Interviewer: A glutamate on a helix of our target, a bacterial general stress protein, meets an arginine, a lysine and a tyrosine from the starting minibinder.

The target sequence is MILVILAHPNFDKSVANSTIINELKKSNLELEIRDIHSLYPDYKIDVKAEQEALLRHQTIVFQCPFYWLNIPAILKIWFEEVFEYQFAYGSKGDKLKDKNFILSSTVGAGEKEYKLVGKHHRDISEFIKNIEQTAYGSQMNYLPPTFLYSSSLKAGNLSDEVSKRAKEHAKKLITRLTEINELSKTSGEIISKVYTKN

The binder starts as SIAEQEKEFEKLQRYLEKEAENYAEYQVAAKDYEKIFELIEQREKDGASDEEVSESYKLLLKGLRKVIKRLKKKLQ

The predicted pose of the binder on its target:
């Protein structure tokens, strides 16, 4: 089962993020979607509830826009509070060990802006090294992040074209998640049989 | 024989690890198969019969071949 942490401050009006979430919901994937802006409009995170959700899932997907070259503020607060000492790190902090970590982020600017000669003059991965390290520090499997570029309607991108590309992005994500589940099922069945013959 | 099964595991596991170089999901799968191998070795040390150990290796190799076959289709 897959946990999606959704962090969009105006989700109902988003084209890209709402399209991606709707495609995920239409899939055959078993999902729990936690819309943390809806759950915590005052930014007060129920840490125990979030930790319990994490414990129930092997694959964690973070769905959010890319705001000011980073994840949204509520998601940063969520990490700071939920990835707690002796839960996510520390000598007893192995509760997230071997869980899969995938960032799926929508980016207003075009991909060219995240090249040496673009506006941000660096690959987008340079801006999320702290997220990658958070996963490593929590003993998680950091899987390649995925980005949907040119998602800003304010920059002149057409809503229908953004929606179409968001569907394609979601289909790729669904394919990856399906494959992860199938690979885990095969190995998990073997582990179970080896243990039960004891 | 169990020795032949261990040799076959090492061969297939090295193949998977090498071919999965650019496929993070398959790198995670390879870690799972290494863990299963370690579990089988521990059961052998704990006194599991040769028949139980050999059957466990048959399951391991079957699963490993299935994952390798899936990866090969992705490379096509």
């Amino acid at each position: 089962m897959i946990l999606v942490i959704l962090a969009h401050p105006n989700f109902d009006k988003s084209v890209a993020n709402s399209t991606i979430i709707n495609e995920l919901k239409k899939s055959n994937l078993e999902l729990e979607i936690r819309d943390i802006h809806s759950l915590y409009p005052d930014y007060k995170i129920d840490v125990k509830a979030e930790q319990e959700a994490l414990l129930r899932h092997q694959t964690i997907v973070f769905q959010c826009p890319f705001y000011w070259l980073n994840i949204p503020a509520i998601l940063k607060i969520w990490f700071e509070e939920v990835f707690e000492y002796q839960f996510a790190y520390g000598s007893k902090g192995d509760k997230l060990k071997d869980k899969n970590f995938i960032l799926s982020s929508t980016v207003g600017a075009g991909e060219k802006e995240y090249k040496l000669v673009g506006k941000h003059h660096r690959d987008i991965s340079e801006f999320i090294k702290n997220i990658e390290q958070t996963a490593y520090g929590s003993q998680m499997n950091y899987l390649p992040p995925t980005f949907l570029y040119s998602s800003s309607l304010k920059a002149g991108n057409l809503s229908d074209e953004v929606s179409k590309r968001a569907k394609e992005h979601a289909k790729k994500l669904i394919t990856r998640l399906t494959e992860i589940n199938e690979l885990s099922k095969t190995s998990g069945e073997i582990i179970s049989k080896v243990y039960t013959k004891n | 024989s169990i020795a032949e099964q261990e040799k076959e595991f090492e061969k297939l596991q090295r193949y998977l690890e090498k071919e999965a170089e650019n496929y993070a999901e398959y790198q995670v799968a390879a870690k799972d198969y290494e863990k299963i191998f370690e579990l089988i070795e521990q059961r052998e040390k704990d006194g599991a019969s040769d028949e139980e150990v050999s059957e466990s290796y048959k399951l391991l190799l079957k699963g490993l071949r299935k994952v390798i076959k899936r990866l090969k289709k992705k490379l096509q």

What surrounds that glutamate?

Designer: It is the target's E179, followed by a largely hydrophobic stretch running from I180 to Y195. The binder's second and third helices lie against it. All structures and binding effects here come from a computer model's assessment of the interface, not from measurement.

Interviewer: What happens with D32E, R43Q and S56N?

Designer: Together they are predicted to boost binding, and this mutant becomes the current lead. On the second helix, the longer E32 keeps the hydrogen bond to target S187 and also reaches S184. Q43 still bonds to target N198 but lets go of V194 and K197, while N56 on the third helix settles against V194. The extra reach at 32 may help, though no edit is tested alone.

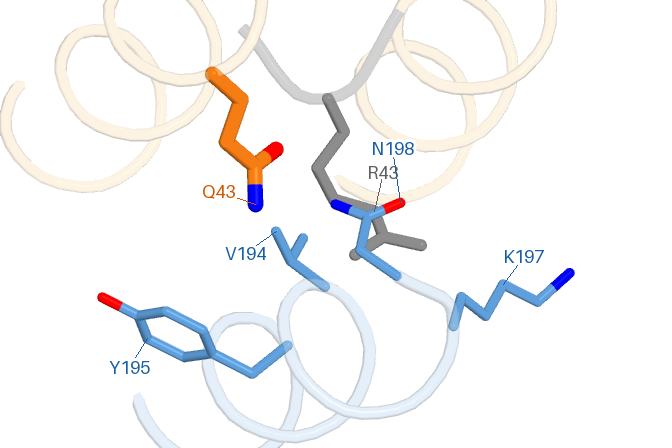
R43Q near target V194, K197 and N198, with the old side chain gray, the new one orange and target residues blue. The close-ups each come from a single predicted structure, whose polar contacts are dashed; only those that persist from model to model count as bonds in the text.

Interviewer: And E25D with Y33L?

Designer: That mutant is far less likely to bind than the current lead, by the model. On the second helix, D25 trades contact with target E179 for a salt bridge to R176 and contact with I180. L33 only grazes target I190, where the tyrosine rests its ring. Losing that cover may outweigh the new charge pair.

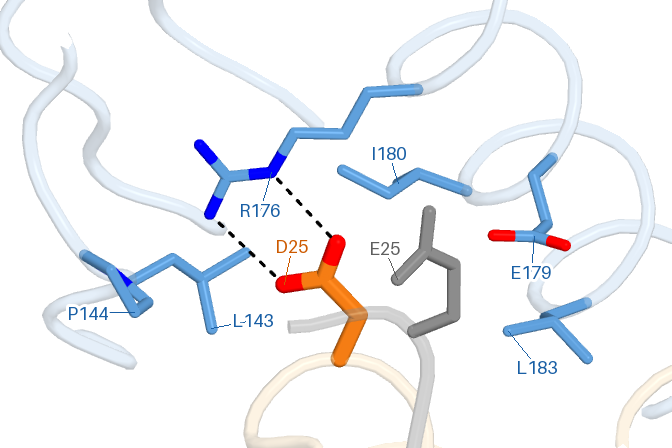
E25D beside target R176, E179 and I180.

Interviewer: How about Q27R and K31Q?

Designer: The pair is predicted to diminish binding. Binder Q27 hydrogen-bonds to N141 and the backbone of Y142 in a target loop, whereas arginine finds no lasting partner. Neutral Q31 gives up lysine's salt bridge to target D98. Either loss could loosen this polar edge.

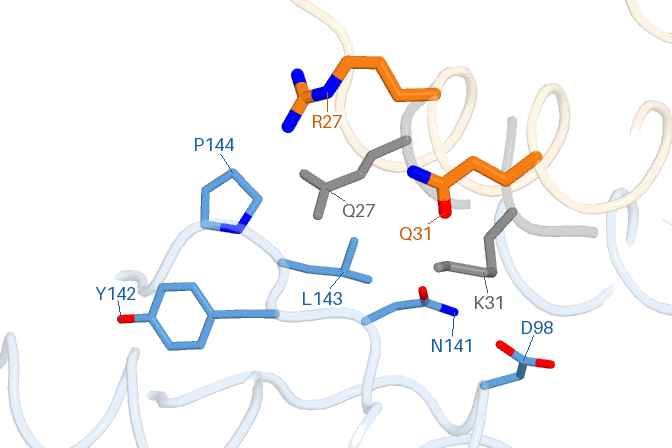
Q27R and K31Q with target D98, N141 and Y142.

Interviewer: What do E25V and R70M do?

Designer: They make binding less likely, by the model. V25 moves from target E179 to I180. On the third helix, M70 lies against target E182 and L183 but cannot replace arginine's salt bridge to E179. The added hydrophobic contact apparently falls short of compensating.

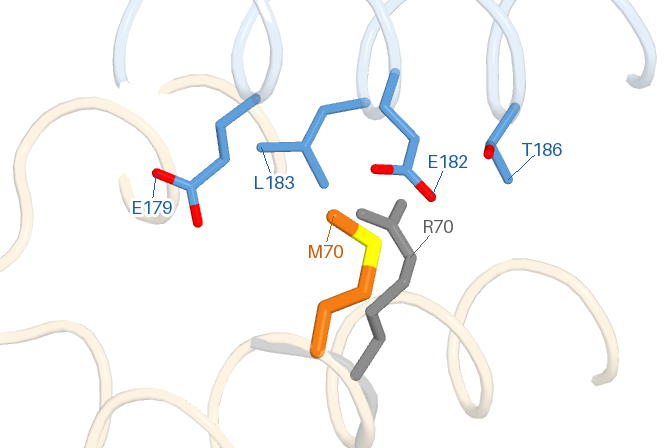
R70M near target E179, E182 and L183.

Interviewer: What about E25Q, Q27N and N56H?

Designer: These are predicted to diminish binding sharply. Q25 gains a hydrogen bond to target E179, and H56 stays against target V194. N27, however, loses its hold on the target loop. Asparagine offers glutamine's amide on a chain one carbon shorter, so reach may be the problem.

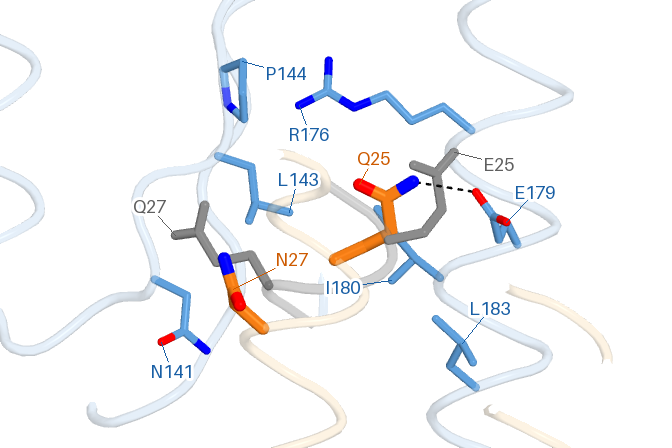
E25Q and Q27N with target N141, L143 and E179.

Interviewer: Suppose the edits are A24H and L59V?

Designer: By the model, binding becomes much less likely. The small A24 fits against target P144 and R176, while histidine keeps only P144, and nearby binder Q27 loses its loop hydrogen bonds. V59 retains target K193 and adds I190. Crowding at 24 is plausible, but the edits cannot be separated.

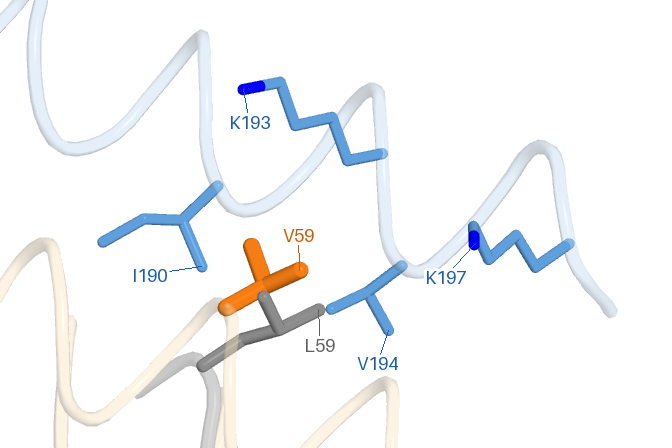
L59V beside target I190 and K193.

Interviewer: And L39I with E52Q?

Designer: This mutant is more likely to bind, by the model, so both edits join the current lead. I39 stays against target Y195 and shifts from V194 to I191. On the third helix, Q52 rests against target N198, which the glutamate only brushes. Binder Q43 also gains a hydrogen bond to the backbone of target V194. These modest changes may seat that end of the interface more snugly.

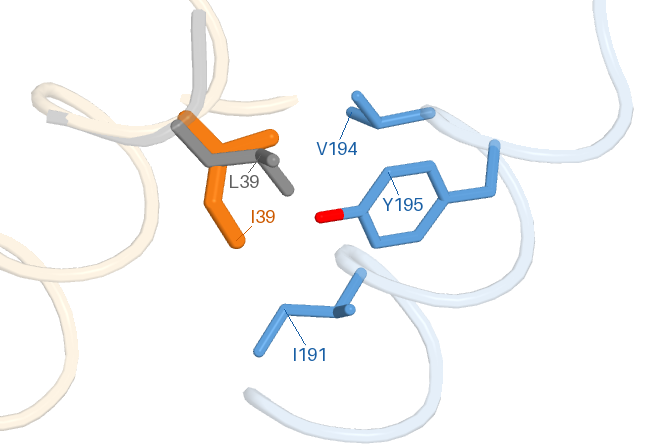
L39I among target I191, V194 and Y195.

Interviewer: How does Y33L fare alongside E51K?

Designer: The combination is predicted to diminish binding. Binder position 51 has no stable contact before or after, and L33 again hardly reaches target I190. Both mutants carrying Y33L fall behind, which suggests the ring is useful, although the charge reversal could contribute here.

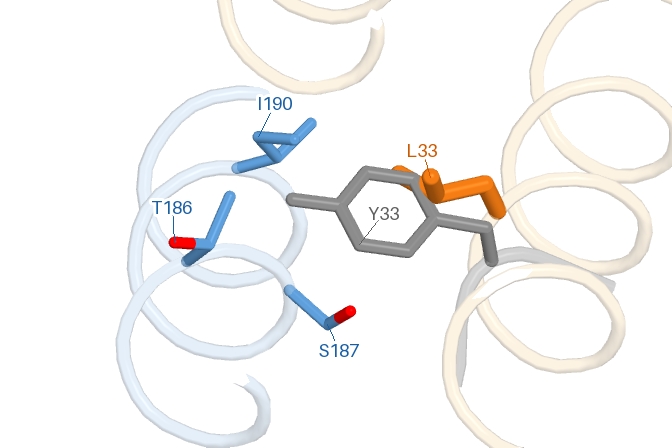
Y33L near target T186, S187 and I190.

Interviewer: What comes of E32N and Q52R?

Designer: A large drop in predicted binding. R52 keeps target N198 and adds a hydrogen bond to the backbone of K197. But the shorter, neutral N32 loses the bonds to target S184 and S187, perhaps removing an anchor in the middle of the site.

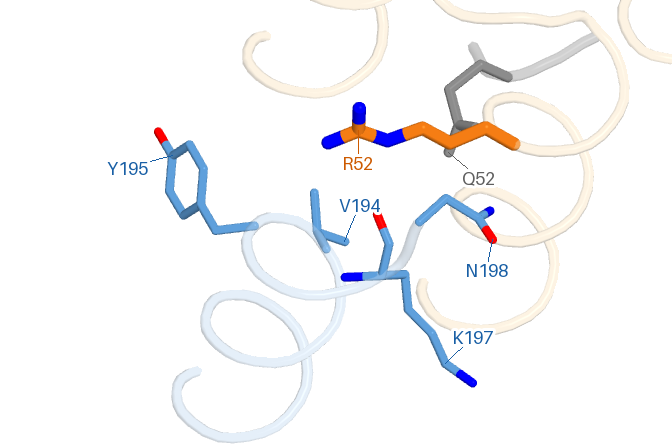
Q52R beside target K197 and N198.

Interviewer: What about E25R, L59K and K74R?

Designer: That mutant is far less likely to bind, by the model, which cannot place it reliably. In the current lead, E25 touches target R176 and E179, L59 lies along target K193, and K74 pairs with E179. Positive charges facing R176 and K193 could be repelled, but there are no trustworthy new contacts to check.

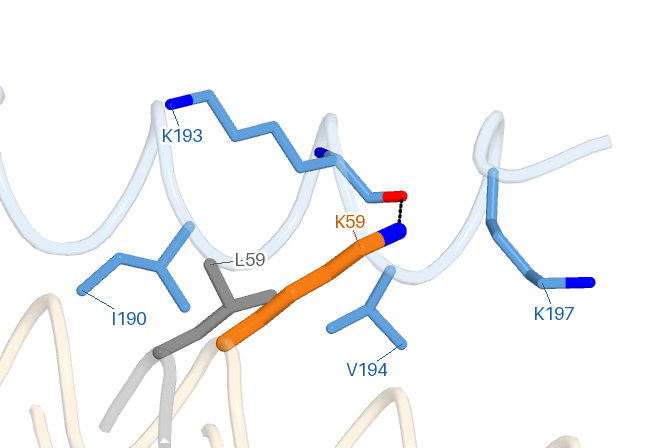
L59K with target I190, K193 and K197.

Interviewer: And I36E, L60F and L71F?

Designer: They are predicted to diminish binding greatly, leaving the binder's position uncertain. I36 normally nestles among target S187, I190 and I191, where burying a carboxylate would probably be costly. The phenylalanines add bulk to the third helix and might disturb its fit too.

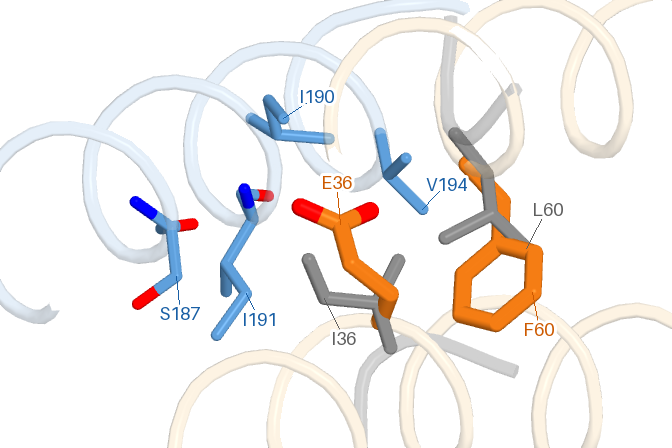
I36E and L60F, laid onto the earlier design's pose, near target S187, I190 and I191.

Interviewer: How do V28Q, I39K and L71V compare?

Designer: Binding is much less likely, by the model, and no dependable arrangement emerges. In the current lead, V28 touches target L143, I180 and L183, and I39 touches I191 and Y195. Polar replacements probably suit those greasy patches poorly. Shortening L71, which rests on target E179, may also matter.

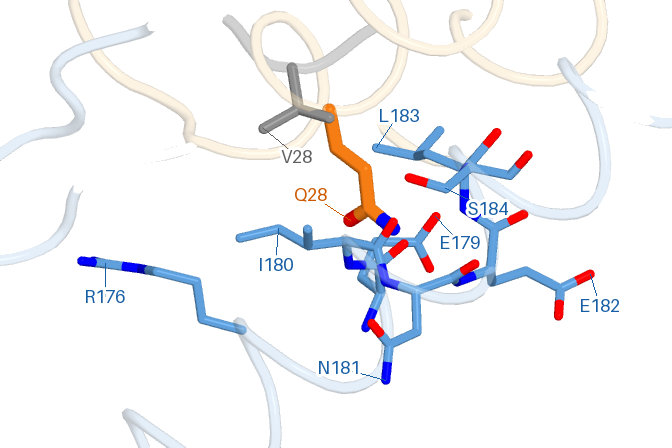
V28Q, overlaid on the earlier design's pose, near target I180, L183 and S184.

Interviewer: What if E25A accompanies E32N?

Designer: The two are predicted to diminish binding. A25 keeps target E179 and exchanges R176 for I180. N32 bonds to target S187 this time but still misses S184, and binder Q27 comes off the target loop. That fits a preference for glutamate at 32 without proving it.

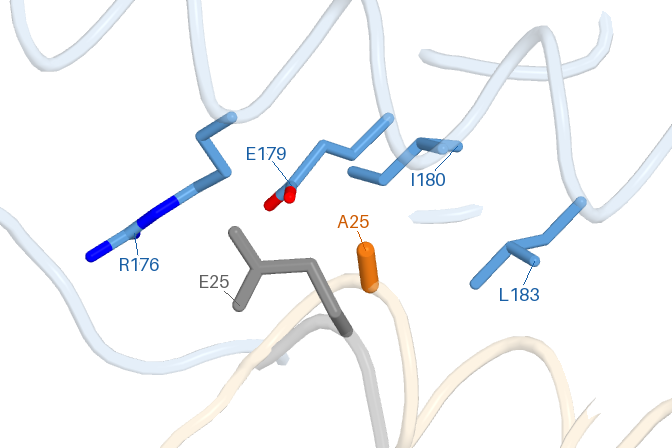
E25A beside target R176, E179 and I180.

Interviewer: And Y33H with R70I?

Designer: By the model, this mutant is far less likely to bind, and its placement is unresolved. Histidine offers a smaller, more polar ring where tyrosine covers target I190, and isoleucine cannot form arginine's salt bridge to target E179. Both helices may lose a foothold at once.

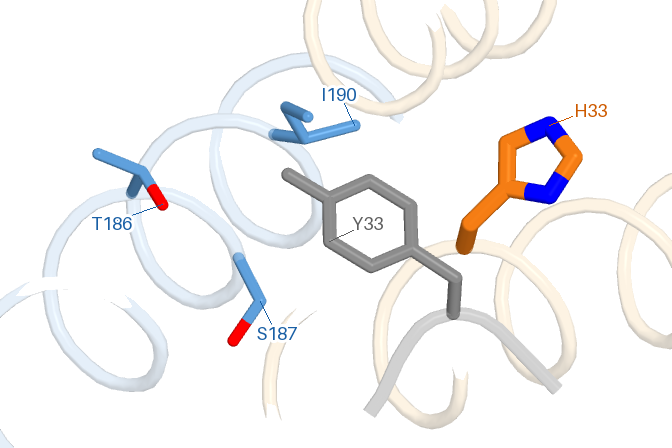
Y33H, superimposed on the earlier design's pose, near target T186, S187 and I190.

Interviewer: What happens with E25R, V28W and A29I?

Designer: They are predicted to diminish binding steeply. W28 keeps valine's partners and adds target N141, while I29 stays on target L183. However, R25 brings its positive charge close to target R176, and binder A24 and Q27 lose contacts. Repulsion, crowding or both could be responsible.

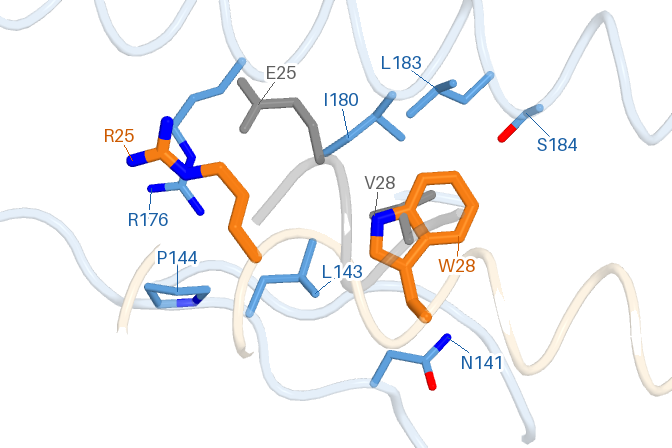
V28W and E25R with target L143, R176, I180 and L183.

Interviewer: Which design comes out best overall?

Designer: The current lead, carrying D32E, L39I, R43Q, E52Q and S56N. By the model, it is far more likely to bind than the starting design, and its interface is predicted with confidence.

Its sequence is SIAEQEKEFEKLQRYLEKEAENYAEYQVAAKEYEKIFEIIEQQEKDGASDEQVSENYKLLLKGLRKVIKRLKKKLQ

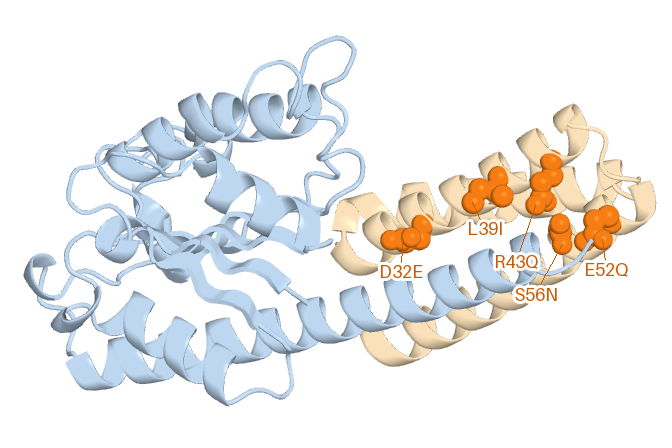
The whole final complex, with the target pale blue, the binder pale orange and side chains that differ from the start as orange spheres.

Interviewer: So what does this target want from a binder?

Designer: The predictions favor a hydrophobic stripe along the binder's second helix: compact V28 and A29 around target L183, aromatic Y33 on I190, and isoleucines at 36 and 39 around I191.

They also favor polar side chains with enough reach. Binder Q27 meets the target loop at N141 and Y142, E32 spans target S184 and S187, and amides at binder 43, 52 and 56 sit by target V194 and N198. Positive charges complete the site, with binder K31 facing target D98, and R70 and K74 facing target E179.

Since the edits come in groups, the cautions are inferences. On the binder, avoid polar groups in the stripe, extra bulk at 24 and 28, shorter side chains at 27 and 32, an uncharged residue at 70, and positive charge opposite target R176 or K193.